# Varying a nanobody against a Streptomyces DUF2493 protein

The target is a DUF2493 domain-containing protein from Streptomyces.

Target sequence: MTESASRVLICGSRRWPWPDTITTLLDRAAAPHGNDLVIIEGAGTGAASAAHHRCINHDLPAWRHRCHPLTLTPGRRTRTRCWSEAERNQRILHDEGPRLVIAFHENFHPHHTGSTTDMCRRALAHQVPVWLVPTADPDKGLWLNPSHYTTQHPGHGSPHQDRPDPQADTDTPPQTPAASTAEAPA

Starting nanobody, numbered sequentially along the chain: EVQLVESGGGVVQPGGSLRLSCAASGFTLSSYTMSWVRQAPGKGPEWVSSIRGRDGTTLYADSVKGRFTISRDNSKNTLYLQMNSLRPEDTALYYCARDGLLSLFPQGLYSSQGTLVTVSS

Here is the predicted structure of the unmutated complex.
């Protein structure tokens, strides 16, 4: 009998200004699991960097700290950022199988294209719940609503009632299957 | 279908004891990390304790260490929380949860009613 390790994916703004919010939430996520928690991040600045440093500070081995830097494929001649980041995001979801995404983004807009929105949309489409943290306060996040994100068309699918912003997004996307999100603790 | 049903809550004086139960159905409890989470009135969820499925290792929040004991009975597919030396700040609605990762995240995620513990004179 083998228990599956809990796996959390950290993503968010490259300019996230509150790294302590991330370490606080990761400490909370780890508490039920000790060092068995697997932390996955996409290698970058801001939110990913804070998660990376927390993993280093806890001496996590490579099988508990999964870092996915952006890589250019040798035979590929285009260098569009959206193309390469989207492929990395899909690879992470396929290869790492996270149980939860925590997205840290101070200017999250579900209707805009961007790497964080793309990751959130893909996660929700794979029935992986997404907890959005929009401020320094680790207690003031919200579950993203998959029905607002399921259009796959960039530019809509937002949790209007919880965050009644116009759905213009600078760096983030949109998705589906809210039921698993809403029932995670049951 | 996965179901978790909590019981054993009640009203008790400070210093008293209670034993909570969580009956699991639709999955084998010992295959998962199982957790107790509590939510005091007007506050967010607080992780209390976990027991790992694989090896039975127990973990406790600092606020309950030495007073609470998590355990399970695999033949009854049931999780327990023995609570001793109860204090008024232990007053809360108690839930069990499969996989404590989501215990970070309040409201809308519990499919059960929990069991209420009230510690008052």
């Amino acid at each position: 009998m083998t228990e599956s390790a809990s796996r959390v994916l950290i993503c968010g703004s490259r300019r996230w200004p509150w790294p302590d919010t991330i370490t606080t939430l990761l400490d909370r996520a780890a508490a039920p699991h000790g060092n068995d928690l697997v932390i996955i991040e996409g290698a970058g600045t801001g939110a990913a960097s804070a998660a990376h440093h927390r993993c280093i500070n806890h001496d996590l081995p490579a099988w508990r700290h999964r870092c996915h830097p952006l890589t250019l494929t040798p035979g590929r001649r285009t260098r569009t950022r959206c193309w390469s980041e989207a492929e990395r995001n899909q690879r992470i979801l396929h290869d790492e199988g996270p149980r939860l995404v925590i997205a840290f983004h101070e200017n999250f807009h579900p209707h805009h294209t961007g790497s964080t929105t793309d990751m959130c949309r893909r996660a929700l489409a794979h029935q992986v719940p997404v907890w959005l943290v929009p401020t320094a306060d680790p207690d003031k996040g919200l579950w993203l609503n998959p029905s607002h994100y399921t259009t796959q068309h960039p530019g809509h699918g937002s949790p209007h009632q919880d965050r009644p912003d116009p759905q213009a997004d600078t760096d983030t996307p949109p998705q589906t299957p809210a039921a698993s999100t809403a029932e995670a603790p049951a | 279908e996965v179901q978790l049903v909590e019981s054993g809550g009640g009203v008790v004086q400070p210093g008293g004891s209670l034993r909570l139960s969580c009956a699991a159905s639709g999955f084998t409890l010992s295959s998962y990390t199982m957790s107790w989470v509590r939510q005091a009135p007007g506050k967010g969820p607080e992780w209390v304790s976990s027991i790992r499925g694989r090896d039975g290792t127990t973990l406790y929040a600092d606020s309950v260490k030495g007073r609470f004991t998590i355990s399970r009975d695999n033949s009854k597919n049931t999780l327990y929380l023995q609570m001793n030396s109860l204090r008024p700040e232990d007053t809360a609605l108690y839930y069990c949860a499969r996989d404590g990762l989501l215990s970070l995240f309040p409201q809308g995620l519990y499919s059960s009613q929990g069991t209420l513990v009230t510690v008052s004179s």

All structures and outcomes here are computed predictions rather than measurements.

## Step 1: R54L and L104H

Together, R54L and L104H are predicted to diminish binding relative to the starting design, which remains the baseline. Binder Leu54 still touches target Glu3 but lacks the backbone hydrogen bond that arginine makes there. Binder His104 hydrogen-bonds to the backbone of target Arg28, which leucine only grazes, while the nanobody shifts and its Leu101 leaves target Ala29. The new bond apparently fails to offset these losses.

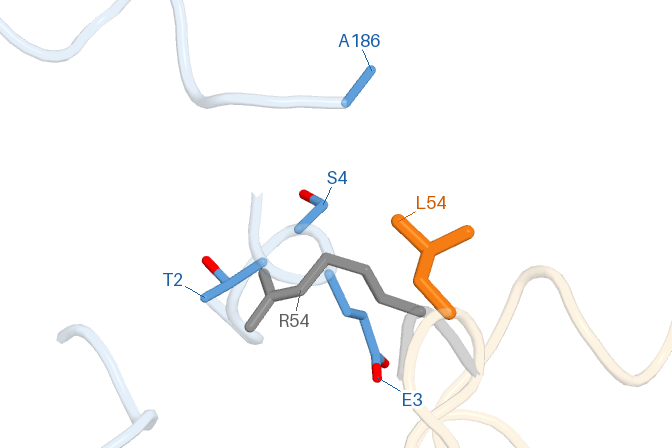
R54L near target Glu3, with the old binder overlaid on the new pose, the old side chain gray, the new one orange and target residues blue. Only one of the repeated predictions is pictured each time, with dashes for its possible hydrogen bonds; the text follows the consensus of the predictions, so the two can differ.

## Step 2: L59F

With L59F, predicted affinity decreases. Binder Leu59 rests against target His33, and phenylalanine extends this contact to target Gly34. The binder also moves, suggesting that the larger ring fits this loop only at a cost to the overall placement.

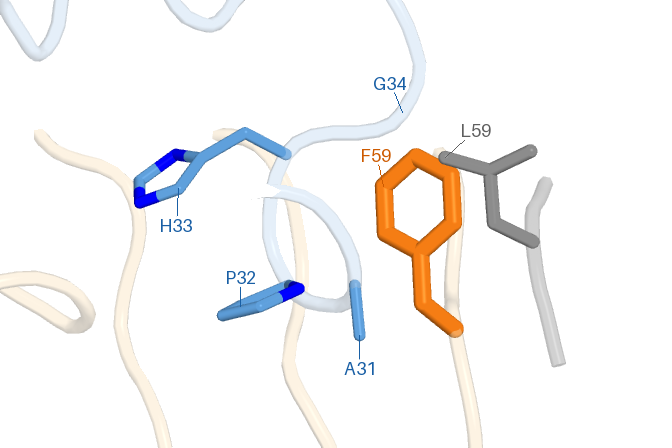
L59F beside target Pro32, His33 and Gly34.

## Step 3: L104E and Y110R

Combining L104E with Y110R makes predicted binding far weaker. In the baseline, binder Leu104 brushes target Arg28 and Ala29, and binder Tyr110 has no consistent partner. The variant cannot be placed reliably on the target, so contacts do not explain the drop. Both mutations introduce charge, which may be costly near a nonpolar surface.

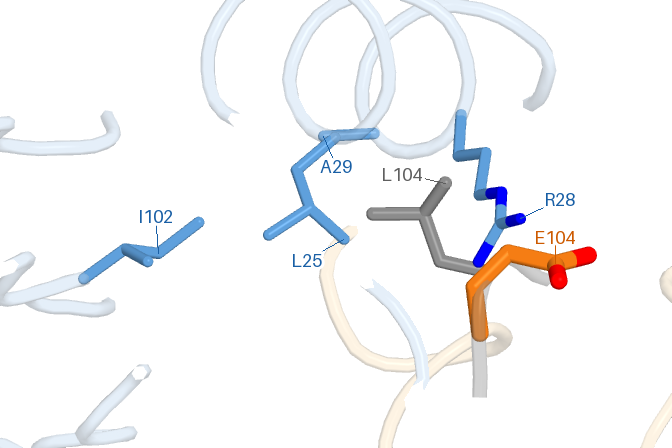
L104E with target Leu25, Arg28, Ala29 and Ile102.

## Step 4: G100S and P106V

The design carrying G100S and P106V is less likely to bind, by the model. Binder Ser100 settles against target Pro32, which glycine scarcely reaches. Meanwhile, binder position 106 trades target Trp131 for Trp143 as the pose changes. Losing proline's rigidity may unsettle the binding loop, though neither mutation is tested alone.

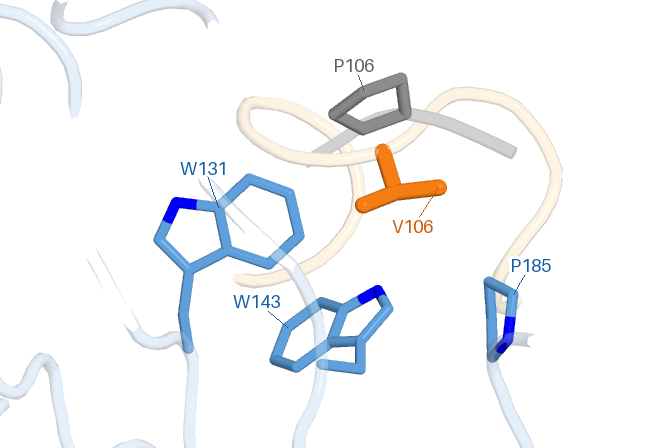
P106V with target Trp131 and Trp143.

## Step 5: S50V and L102F

Predicted affinity decreases sharply with S50V and L102F. In the baseline, binder Ser50 meets target Pro32, and binder Leu102 meets target Leu100. Larger side chains might crowd either site, but the variant yields no dependable arrangement in which to check this.

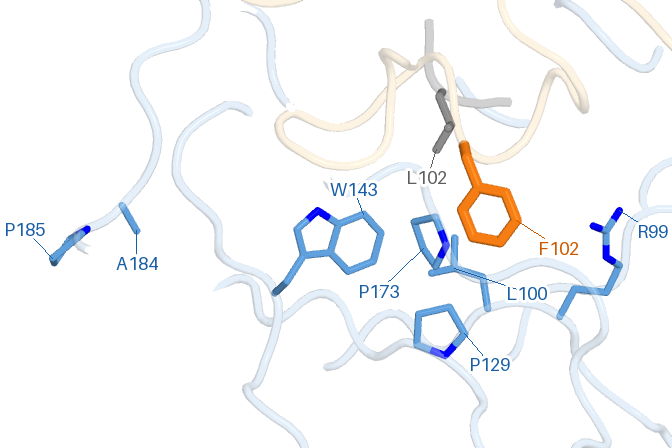
L102F with target Leu100, Pro129 and Trp143.

## Step 6: S31L and G108D

Predicted binding is reduced by S31L and G108D. Binder position 31 only skims target Met1 and Glu3 with either side chain, and position 108 has no stable partner before or after. The effect may be indirect: the nanobody repositions, and its Phe105 loses a hydrophobic contact with target Ile102.

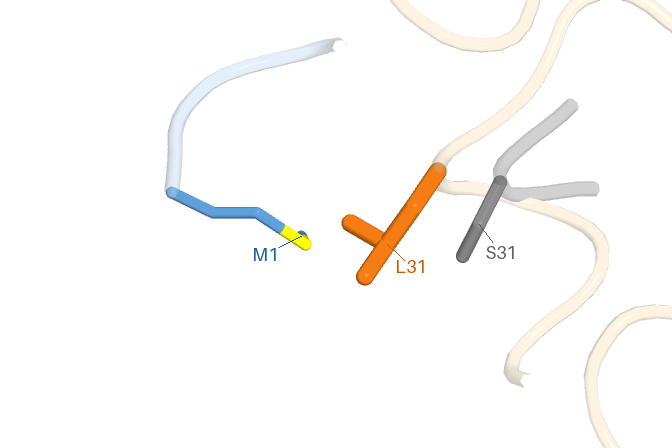
S31L near target Met1.

## Step 7: Y32L and R52W

The pair Y32L and R52W gives weaker predicted binding. Binder Arg52 forms a salt bridge with target Asp36, whereas tryptophan lies against target His33 and hydrogen-bonds to the backbone of target Pro32. Binder position 32 also loses its faint contact with target Glu3. Removing the positive charge opposite Asp36 is a plausible cost, but either mutation could be responsible.

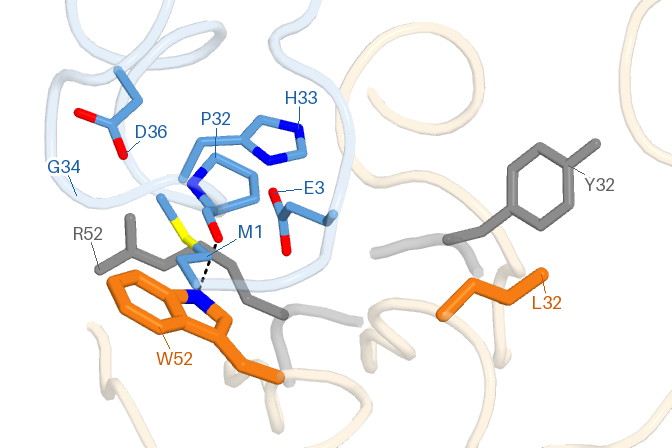
R52W and Y32L with target Glu3, Pro32, His33 and Asp36.

## Step 8: T33M

On its own, T33M is predicted to diminish binding. Binder Thr33 hydrogen-bonds to target Glu3 through both backbone and side chain. Methionine keeps the backbone bond and the contact with target His33, but has no hydroxyl to offer the carboxylate. As the binder shifts, its Asp99 loses a hydrogen bond to target Ser6, and its Arg52 sits less snugly against target Asp36. A small hydroxyl-bearing residue seems to suit this position.

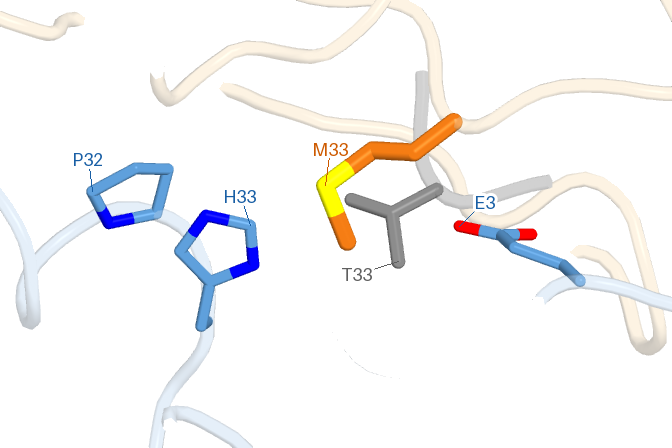
T33M with target Glu3, Pro32 and His33.

## Step 9: Y32K and L109R

With Y32K and L109R, predicted binding is reduced. Binder Lys32, like tyrosine, hardly reaches target Glu3. Binder Leu109 leans on target Trp143, but arginine only grazes that ring and target Pro129. The pose also changes, loosening binder Arg52 from target Asp36 and binder Leu59 from target His33. Neither new charge finds a salt bridge to compensate.

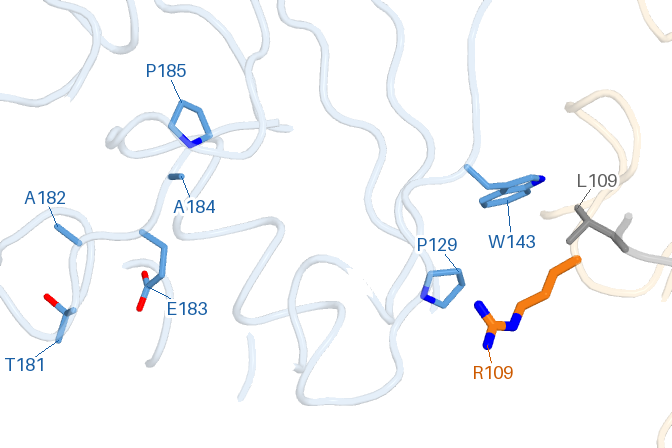
L109R near target Pro129 and Trp143.

## Step 10: R52K and L109R

Pairing R52K with L109R is predicted to boost binding, and both mutations enter the baseline. Binder Lys52 keeps the salt bridge with target Asp36 and adds a hydrogen bond to the backbone of target His33. Binder Arg109 gives up target Trp143 for a salt bridge with target Asp171, while binder Leu102 reaches Trp143 in the adjusted pose.

Since L109R also appears in step 9, the accompanying mutation evidently matters. Whether arginine itself helps remains unresolved.

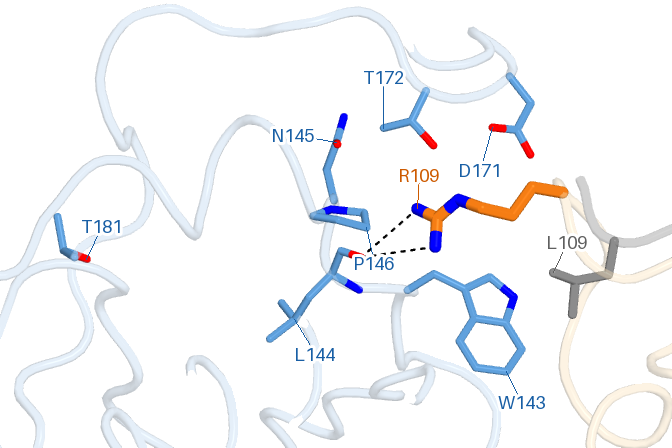
L109R with target Trp143, Leu144 and Asp171.

## Step 11: T33K

Against the new baseline, T33K decreases predicted affinity. Binder Lys33 hydrogen-bonds to target His33 and the backbone of target Pro32, but merely touches target Glu3, to which threonine bonds. The nanobody moves, and target His33 loses its contact with binder Leu59 and its hydrogen bonds with binder Asp99. As with methionine, a long side chain seems to disrupt the surrounding polar network.

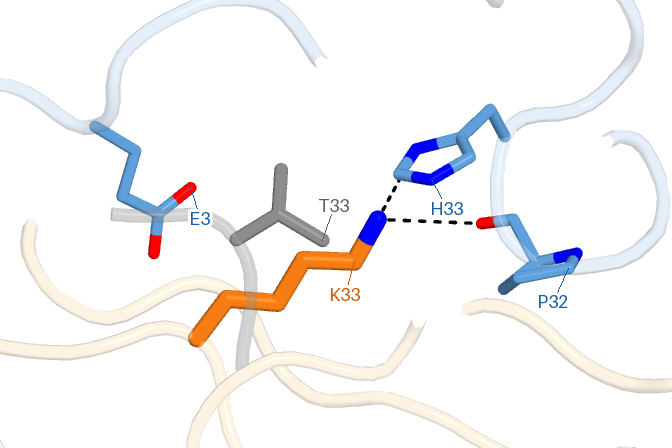
T33K with target Glu3, Pro32 and His33.

## Step 12: Y32P and D99R

Introducing Y32P and D99R leaves predicted binding weaker. Binder Asp99 forms a salt bridge with target Arg99, so the mutation replaces an attraction with neighboring positive charges. Its side-chain hydrogen bonds to target Ser6 and His33 disappear too. In the altered pose, binder Pro32 and Arg54 are both disengaged from target Glu3. Repulsion is a likely contributor, although proline's backbone constraint may share the blame.

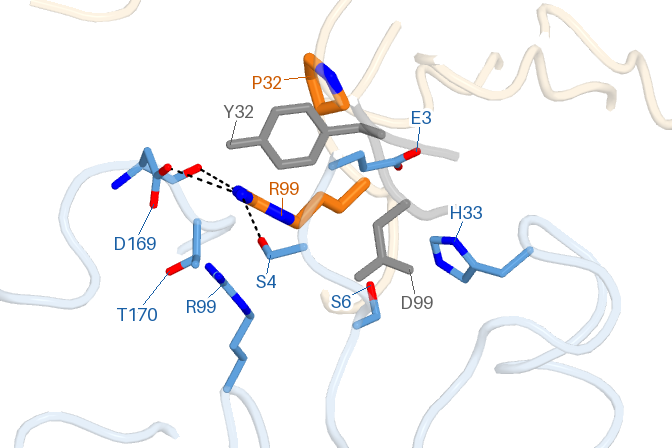
D99R and Y32P with target Glu3, Ser6, His33 and Arg99.

## Step 13: L102W

By the model, L102W makes the nanobody less likely to bind. Binder Leu102 nestles among target Leu100, Pro129 and Trp143. Tryptophan retains Pro129 and Trp143 but loses Leu100 as the binder shifts. The broad indole probably matches this hydrophobic patch less well than a compact, branched side chain does.

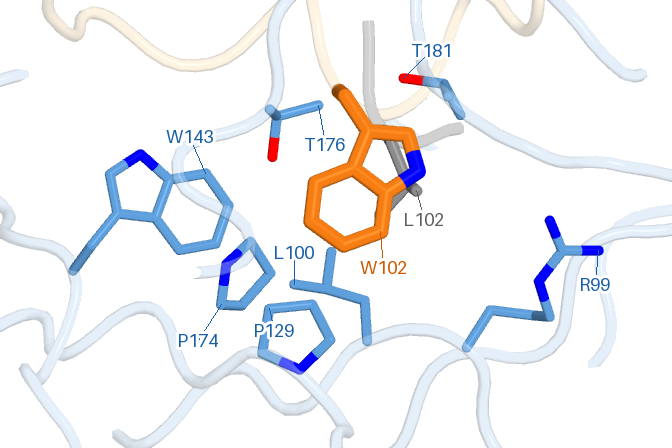
L102W with target Leu100, Pro129 and Trp143.

## Step 14: G100L

Predicted affinity increases with G100L, which joins the baseline. Binder Gly100 has no persistent contact, whereas leucine lies against the nonpolar ring of target Pro32. The nanobody resettles: its Trp47 meets target His33, and its Gly44 and Tyr60 make backbone hydrogen bonds to target Asp139 and His33, respectively.

In exchange, binder Lys52 loses its salt bridge with target Asp36, and binder Ser50 and Asp99 lose their respective hydrogen bonds to the target's Pro32 backbone and Ser6. The added hydrophobic surface and new placement appear to outweigh these losses. Serine also reaches Pro32 in step 4, but it is small, polar and accompanied by P106V.

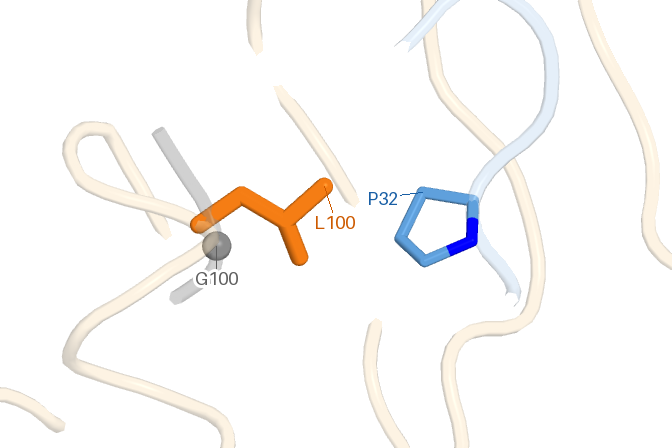
G100L beside target Pro32.

## Step 15: L102N and F105L

Predicted binding is greatly reduced with L102N and F105L. Binder Phe105 spans target Leu25, Leu100, Ile102, Trp131 and Trp143, and the smaller leucine misses Leu25 and Ile102. The binder's polar Asn102 leaves target Leu100 and Pro129 for Trp143.

The pose changes, restoring the salt bridge from binder Lys52 to target Asp36 but separating binder Trp47 and Tyr60 from target His33. Thinning the hydrophobic center of the interface probably drives the loss, though the mutations' shares cannot be separated.

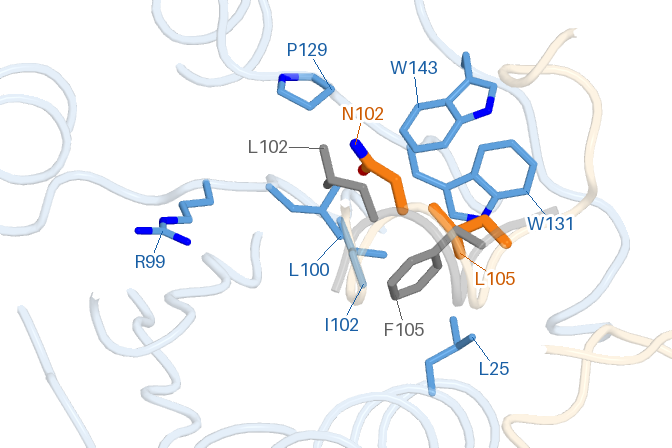
F105L and L102N with target Leu25, Leu100, Ile102, Pro129, Trp131 and Trp143.

## Step 16: F105Y

The mutation F105Y is predicted to diminish binding, so the baseline stands. Binder Tyr105 keeps phenylalanine's nonpolar partners and adds hydrogen bonds to target Trp143 and the backbone of target Leu25. However, the binder shifts, and its Pro106 loses both its contact with target Trp131 and its backbone bond to Trp143. Accommodating the hydroxyl seems to cost more than the new bonds return.

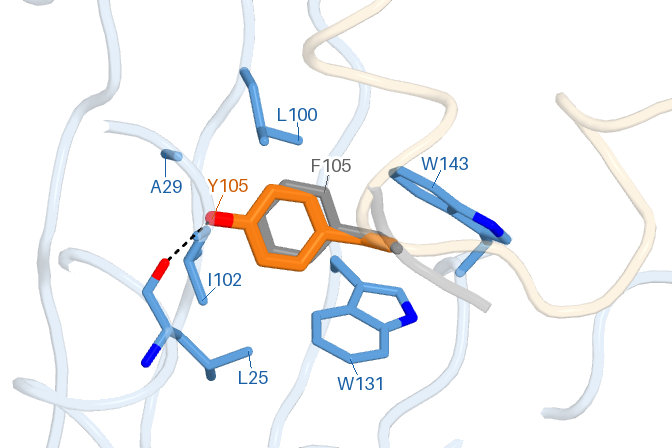
F105Y with target Leu25, Leu100, Ile102, Trp131 and Trp143.

## The best design and what the target favors

The best design is the baseline from step 14, carrying R52K, G100L and L109R. Its predicted binding is far stronger than the starting design's, and its interface is modelled with confidence.

Final sequence: EVQLVESGGGVVQPGGSLRLSCAASGFTLSSYTMSWVRQAPGKGPEWVSSIKGRDGTTLYADSVKGRFTISRDNSKNTLYLQMNSLRPEDTALYYCARDLLLSLFPQGRYSSQGTLVTVSS

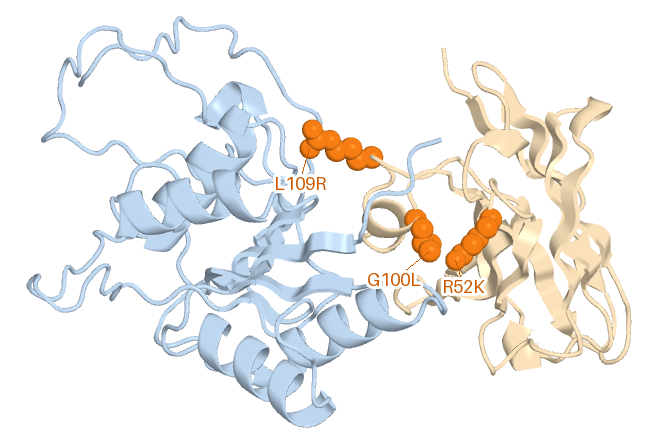
The final complex, with the target pale blue, the binder pale orange and the side chains changed by R52K, G100L and L109R as orange spheres.

The predictions favor a hydrophobic binder loop covering the target's nonpolar strand residues and Trp143. Binder Phe105 is central, flanked by Leu101 and Leu102 against target Leu100 and by Pro106 against target Trp131. Binder Leu100 and Leu104 cover target Pro32, while binder Trp47 and Leu59 meet target His33.

Around this core, the model prefers a small hydrogen-bond donor, binder Thr33, for target Glu3, and an acid, binder Asp99, opposite target Arg99. Binder Lys52 and Arg109 are favored as a pair, although their salt bridges do not persist in the final complex. There, Arg109 lies along target Trp143 and bonds to the backbone of target Leu144.

The predictions disfavor long side chains at binder position 33, larger aromatics at 59 and 102, and a hydroxyl on the ring at 105. Paired mutations also caution against reversing the charge at 99, charging 104 and 110 together, or reducing the nonpolar surface at 102 and 105. An extra hydrogen bond is no guarantee of stronger predicted binding when it displaces neighboring contacts.